The target was a TetR family transcriptional regulator from Gammaproteobacteria.

Target sequence: MRTSKRDRILDAAVNVINRDGVRAVTFESVAAEAKLTRGGLLYHFPSREALLRGIDEHLVQAWEASMEALLGKTAGEATALERYQTFVRVSAQSATRAELMFMLESADPDADERPWGPAVRRWAPLPPSAAEQDPAALDNFVARLAADGLWIYEAMYEGQLDESVRAQVAERIAGLLAKSDGTSS

Starting minibinder sequence: SESYYDELAELAYRVMASILTDAYQRFGGKGGLSEEELEEILRRLRRYYKTQYSWARREEERER

Here is the predicted structure of the unmutated complex.
Amino acid sequence: MRTSKRDRILDAAVNVINRDGVRAVTFESVAAEAKLTRGGLLYHFPSREALLRGIDEHLVQAWEASMEALLGKTAGEATALERYQTFVRVSAQSATRAELMFMLESADPDADERPWGPAVRRWAPLPPSAAEQDPAALDNFVARLAADGLWIYEAMYEGQLDESVRAQVAERIAGLLAKSDGTSS
Amino acid sequence: SESYYDELAELAYRVMASILTDAYQRFGGKGGLSEEELEEILRRLRRYYKTQYSWARREEERER
């Protein structure tokens, strides 16, 4: 196992977020947590925006790894239904308010797209296109909204549903996903 | 069109906002969440859905 200095900085930043929130992320706090000088940090992340983008990449990679571990395949190897089912099931897993706040802070319409966008599009149902509004796409959109609600609710209110109930809810949401080969009707 | 995706983003936001506002009223800021923090989360959530669906639209157009 090899830990790069970059990885050490990002792990430290996640620790700061989980302990003290996103607003606590500074070069000083992260450098102290990582046991590095400010100069050592700036070499890898020359701005706060670069550091935040690095944290996004780090978290997205961990999130996608959990998808792949649960499914046993990469997104490219999976069918659409397998990807959507996995997305819904991972949405039932525990999330923290700090992670939600960080994700919401990353959505800046005036900045380049952060890594969450492409990663979510690889796994989650997309909104139905304007040109192709078939019933399967609508069913998948409804399931997507329900999964988002479950995850955001859990992140904000931290475990108001016990784990067994969350898992059962996730399976019901997965049941809304379209079986587009026509066998479901 | 852009109006279509904006409408879907607004729908997604209103569904989430309804759920979160109801839960906040029921739990009264449990876990240290203040009314001001909830309002900020909701503002950012609306922007989040609009941004996410705007990026999905642009990616769809790029593939044409």
């Amino acid at each position: 196992m090899r830990t790069s200095k970059r990885d050490r900085i990002l792990d430290a930043a996640v620790n700061v977020i989980n302990r003290d929130g996103v607003r606590a992320v500074t070069f000083e706090s992260v450098a102290a947590e990582a046991k590095l000088t400010r100069g050592g940090l700036l070499y890898h992340f020359p701005s706060r925006e670069a550091l935040l983008r690095g944290i996004d990449e780090h978290l997205v990679q961990a999130w996608e790894a959990s998808m792949e571990a649960l499914l046993g395949k990469t997104a490219g190897e999976a069918t659409a239904l397998e990807r959507y089912q996995t997305f819904v099931r991972v949405s039932a897993q525990s999330a923290t308010r700090a992670e939600l706040m960080f994700m919401l802070e990353s959505a800046d319409p005036d900045a380049d797209e952060r890594p969450w966008g492409p990663a979510v599009r690889r796994w989650a149902p997309l909104p139905p296109s304007a040109a192709e509004q078939d019933p399967a796409a609508l069913d998948n959109f409804v399931a997507r909204l329900a999964a988002d609600g479950l995850w955001i609710y859990e992140a904000m209110y931290e475990g108001q549903l016990d784990e067994s109930v969350r898992a059962q809810v996730a399976e019901r949401i997965a049941g809304l996903l379209a079986k587009s080969d026509g066998t479901s009707s | 069109s852009e109006s279509y995706y904006d409408e879907l983003a607004e729908l997604a936001y209103r569904v989430m906002a309804s759920i979160l506002t109801d839960a906040y009223q029921r739990f009264g800021g449990k876990g240290g969440l203040s009314e001001e923090e909830l309002e900020e989360i909701l503002r950012r959530l609306r922007r989040y859905y609009k941004t996410q669906y705007s990026w999905a639209r642009r990616e769809e157009e790029r593939e044409r």

All structures and binding outcomes here are computed predictions, and none has been measured.

## Candidate 1

Met16Gln, in the binder's first helix, came out ahead of the starting design in the prediction. Methionine had rested against the target's Leu145, Asp148, Gly149 and Ile152. Glutamine stayed against Asp148 and Ile152 and hydrogen-bonded to the backbone of Leu145 and Gly149. Its amide probably suited the site by adding polar bonds with a similar reach. The mutation was kept.

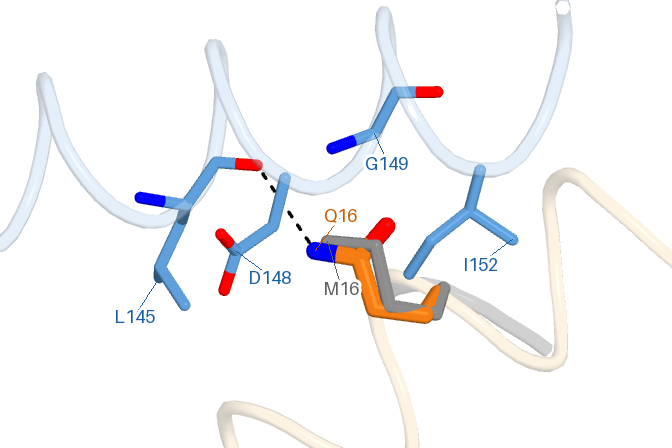
Met16Gln, with the old side chain in gray, the new one in orange, and the target's Leu145, Asp148, Gly149 and Ile152 in blue. Here and below, any dashes link polar atoms that lie close in one sampled model; some don't hold up in repeat predictions, and the text doesn't count them.

## Candidate 2

Leu38Asp, in the second helix, was disfavored by the calculation relative to the best design so far and was dropped. Leucine had only grazed the target's Met156, and aspartate made no lasting contact. Binder residues Leu20 and Leu33 both lost their hold on the target's Tyr157, suggesting that the new charge unsettled nearby packing.

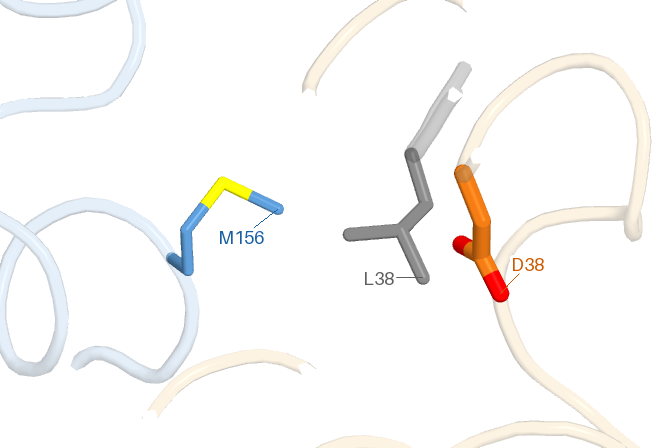
Leu38Asp beside the target's Met156.

## Candidate 3

Trp55Tyr, late in the second helix, left the prediction about level and was not adopted. Either aromatic ring lay against the target's Arg121. Elsewhere, the binder's Glu60 gained a hydrogen bond to the target's Ala131 backbone, while its Arg44 stopped leaning on the target's Glu105.

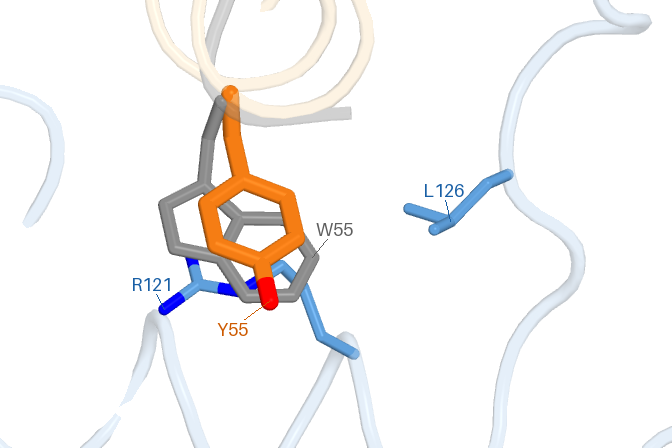
Trp55Tyr with the target's Arg121 and Leu126.

## Candidate 4

With Arg47Phe, midway along the second helix, the design was about as likely to bind, by the model, so arginine stayed. It had touched the target's Pro109, whereas phenylalanine only brushed Ala107. Neither seemed to contribute much in this background.

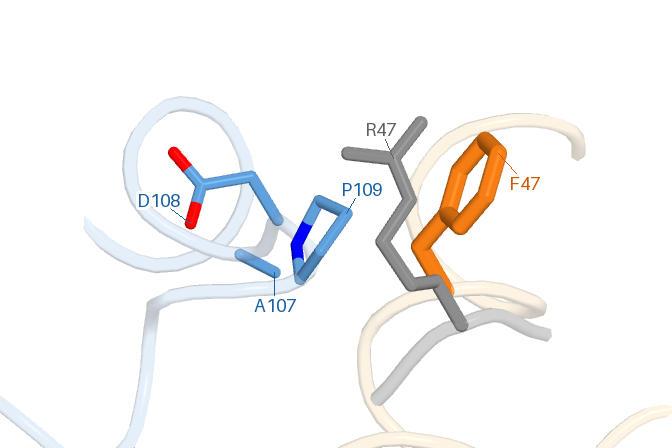
Arg47Phe near the target's Ala107, Asp108 and Pro109.

## Candidate 5

Arg44Lys + Thr51Arg + Trp55Glu, all in the second helix, was favored by the calculation and became the best design so far. Lys44 preserved arginine's contact with the target's Leu104 and salt bridge to Glu105. Thr51 had hydrogen-bonded to the target's Ala107 backbone; the longer Arg51 lay along Ala107 and Glu113 and bonded to the backbone of Asp108 and Ala111, in an acidic loop.

Glu55 still touched the target's Arg121 but sat near the like charge of Glu113. The binder's Gln52 and Glu59 also gained interactions with Arg121, and Gln52 bonded to the target's Gly117 backbone. Arg51 was a plausible contributor, although no mutation was tested alone.

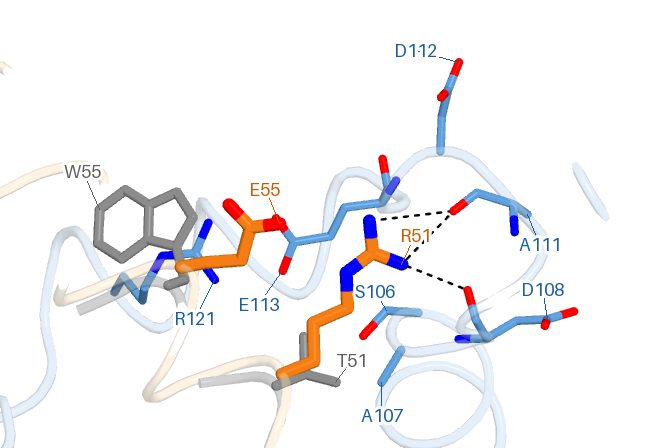
Thr51Arg and Trp55Glu with target residues including Ala107, Asp108, Ala111, Glu113 and Arg121.

## Candidate 6

Asp22Ala + Lys30Pro came out ahead in the prediction, and both mutations were carried forward. Position 22, in the first helix, had no stable target contact before or after. In the loop between the binder's helices, Pro30 settled against the target's Met156 and Tyr157, where lysine had found no regular partner. A backbone hydrogen bond to Tyr157 passed from the binder's Leu20 to its Gly28. Proline may have stiffened the loop while adding nonpolar surface, but alanine could also have helped by stabilizing the helix.

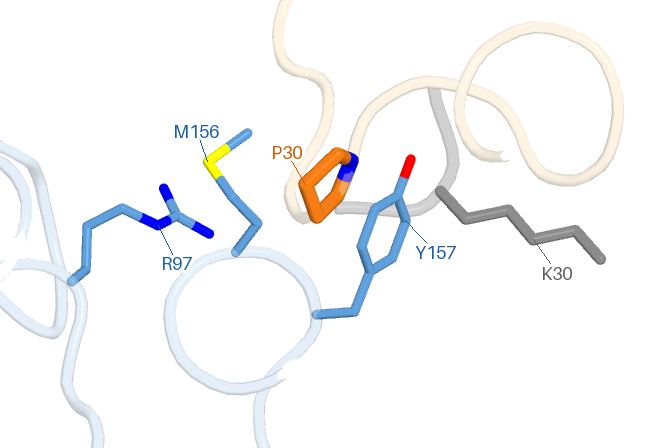
Lys30Pro with the target's Arg97, Met156 and Tyr157, the old binder superimposed on the new pose.

## Candidate 7

Pro30Ile + Arg51Asp was strongly disfavored by the calculation and was discarded. In the binder's loop, Ile30 reached the target's Tyr157 but not Met156, and Gly28 lost its hydrogen bond. In the second helix, Asp51 retained only the contact with the target's Ala107, giving up arginine's backbone bonds. The binder's Arg47, which by now met the target's Glu105 and Asp108, lost both. A short, negative side chain probably fitted the acidic target loop poorly, though Ile30 may have shared the cost.

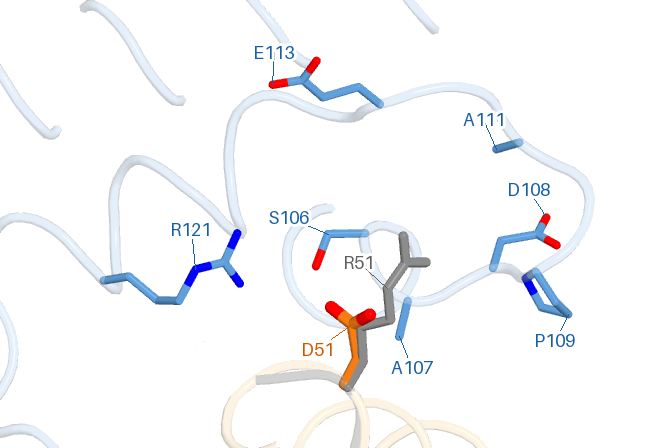
Arg51Asp with target residues including Ala107, Asp108, Ala111 and Glu113.

## Candidate 8

Gln16Ala + Leu20Gly, both in the first helix, made the design less likely to bind, by the model, and was set aside. Ala16 could not form glutamine's hydrogen bonds and scarcely reached the target's Ile152. Gly20 left only a trace of leucine's packing against Ile152 and Met156. The binder's Ile19 and Phe27 gained contacts with the target's Tyr153, but its Pro30 and Ile41 came away from Met156. The smaller residues probably left this surface underfilled.

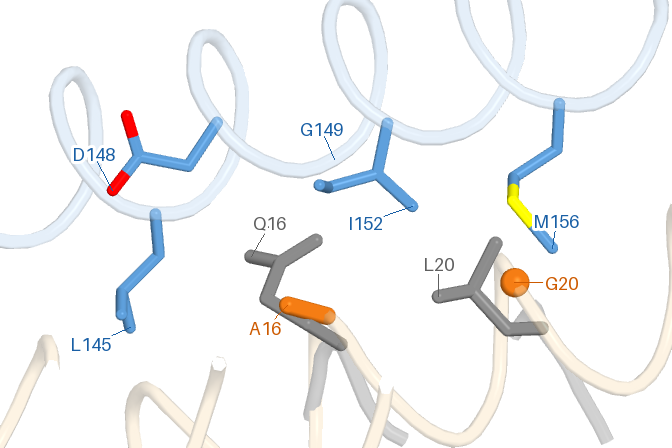
Gln16Ala and Leu20Gly with the target's Leu145, Asp148, Gly149, Ile152 and Met156.

## Candidate 9

The calculation favored Gly29Pro + Gly31Ala, in the binder's loop, and the pair was retained. Neither glycine had held a consistent contact. Pro29 lightly touched the target's Tyr157, and Ala31's backbone hydrogen-bonded to Arg97. The binder's Phe27 gained contacts with the target's Tyr157 and Gln160, and its Tyr5 bonded to the Ala130 backbone, although its Leu11 left Phe141. Replacing flexible glycines may have held the loop in a useful shape.

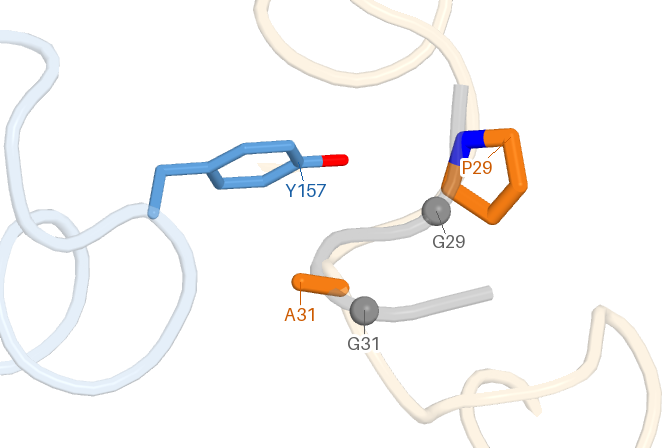
Gly29Pro and Gly31Ala near the target's Tyr157.

## Candidate 10

Lys44Val + Glu59Asp, in the second helix, fell far behind in the prediction and was not kept. Val44 still met the target's Leu104 but could not form a salt bridge with Glu105, and the binder's Arg47 also let go of Glu105 and Asp108. The shorter Asp59 kept the salt bridge to the target's Arg121 without resting against it. Lost charge pairing at Glu105 was a likely cause, though not an isolated one.

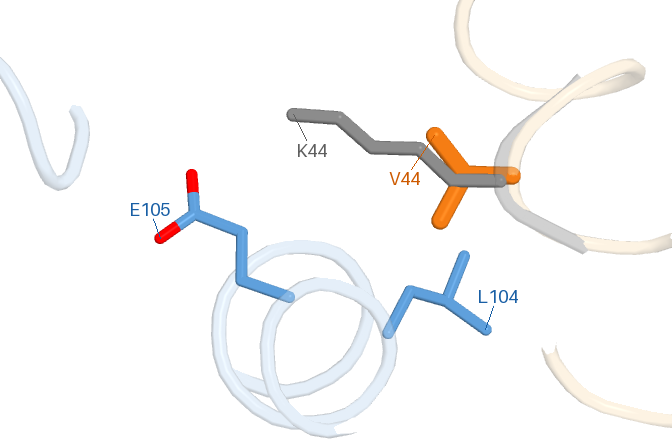
Lys44Val with the target's Leu104 and Glu105.

## Candidate 11

Lys44Leu + Tyr48Gln, in the same helix, was much less likely to bind, by the model, and was dropped. Leu44 touched the target's Leu104, but both binder salt bridges to Glu105 disappeared. Tyr48 had covered the target's Met103, Leu104 and Ala107, which the smaller, polar glutamine only skimmed. A new hydrogen bond from the binder's Gln52 to the target's Arg144 apparently could not make up for these losses.

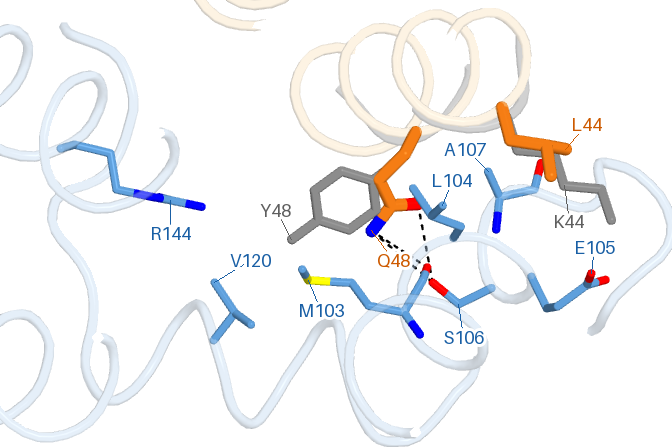
Lys44Leu and Tyr48Gln with target residues including Met103, Leu104, Glu105 and Ala107.

## Candidate 12

Tyr24His + Pro30Glu came out behind in the prediction, so neither mutation was adopted. In the first helix, both rings at position 24 only grazed the target's Tyr157. In the loop, Glu30 lost proline's contacts with the target's Met156 and Tyr157, and binder residues Tyr5, Gly28 and Ala31 lost their hydrogen bonds to the target. This was consistent with proline organizing the loop, without clearing histidine of a role.

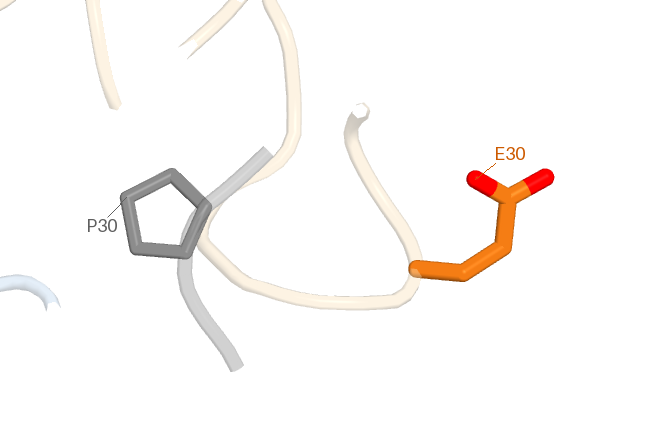
Pro30Glu, with the old binder superimposed on the new pose and no target residue near enough to draw.

## Candidate 13

The calculation disfavored Arg47Lys + Glu55Ser, in the second helix, and the pair was left out. Arg47 had formed a salt bridge with the target's Glu105 and lain against Asp108 and Pro109; lysine, despite its matching charge, merely brushed Ala107. Ser55 still touched the target's Arg121 and removed the like-charge pairing with Glu113. Arginine's reach may have mattered more here than in candidate 4, when it had no salt bridge to lose.

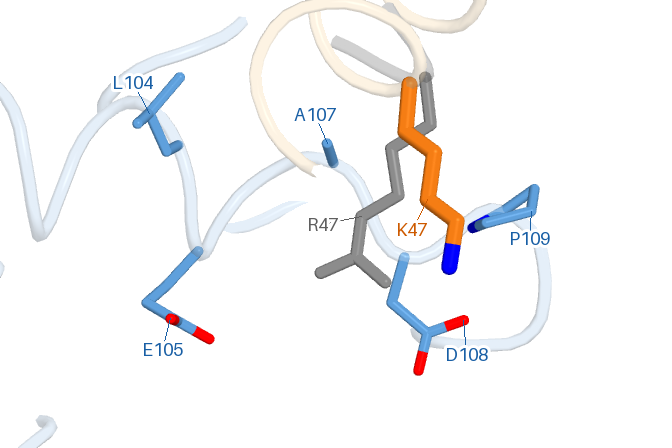
Arg47Lys with the target's Leu104, Glu105, Ala107, Asp108 and Pro109.

## Candidate 14

Lys44Pro + Glu55Phe, in the second helix, came out far behind in the prediction and was discarded. Pro44 kept contact with the target's Leu104, but the salt bridges from binder positions 44 and 47 to Glu105 vanished. Phe55 lay against the target's Glu113 and Arg121. Since earlier designs had accommodated aromatic rings at 55, the likelier cause was proline, which removed a charge and tends to distort helices.

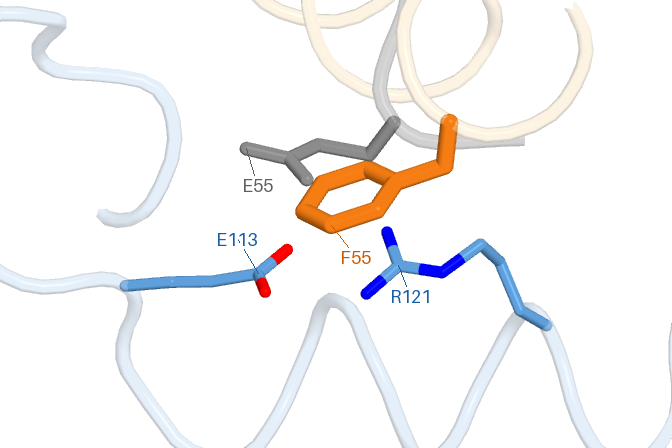
Glu55Phe with the target's Glu113 and Arg121.

## Candidate 15

Leu45Glu, in the second helix, made the design far less likely to bind, by the model, and was not kept. Leucine had nestled against the target's Leu104, which glutamate hardly reached. The binder shifted on the target, its Arg47 losing Glu105 and Asp108 and its Tyr5 losing the bond to Ala130. A charge at this nonpolar contact probably disturbed the seating of the helix.

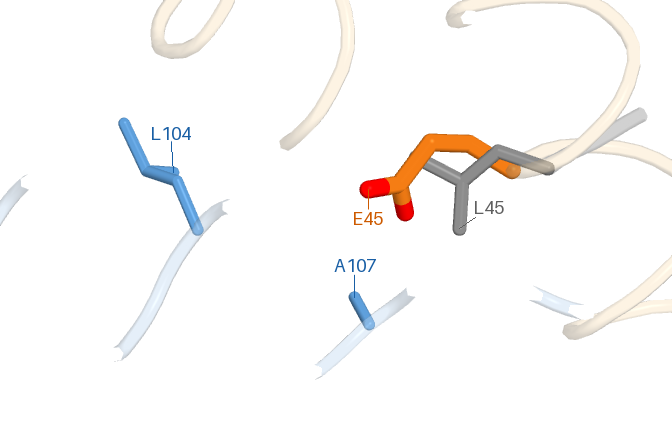
Leu45Glu with the target's Leu104 and Ala107, the old binder superimposed on the new pose.

## Final design

Candidate 9 was the best overall, far ahead of the start in the prediction and with a confidently modelled interface. It carried Met16Gln + Asp22Ala + Gly29Pro + Lys30Pro + Gly31Ala + Arg44Lys + Thr51Arg + Trp55Glu.

Final sequence: SESYYDELAELAYRVQASILTAAYQRFGPPAGLSEEELEEILRKLRRYYKRQYSEARREEERER

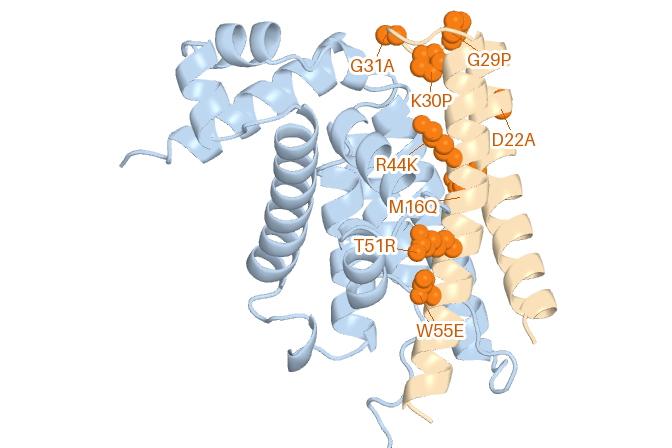
The final complex, with the target in pale blue, the binder in pale orange and side chains that differ from the start as orange spheres.

## What the target wanted

Along the binder's first helix, the predictions favored glutamine at 16, bonding to the backbone of the target's Leu145 and Gly149, and a sizeable nonpolar residue at 20 against Ile152 and Met156. In the binder's loop they favored proline at 30, against the target's Met156 and Tyr157, flanked by Pro29 and Ala31.

On the second helix, they favored Leu45 and an aromatic residue at 48 over the target's Leu104 patch. Long, positive side chains suited the acidic stretch from Glu105 to Glu113: lysine or arginine at binder position 44, and arginine at 47 and 51. Position 55 seemed more tolerant. The binder's Tyr4, Tyr5, Leu8, Tyr49 and Tyr53 also supported the interface but were never varied.

The predictions argued against acidic replacements for Leu38 and Leu45, each tested alone. With less certainty, because the mutations came in pairs, they also argued against uncharged residues at 44, aspartate at 51, replacing Pro30, and shrinking the side chains at 16, 20 or 48.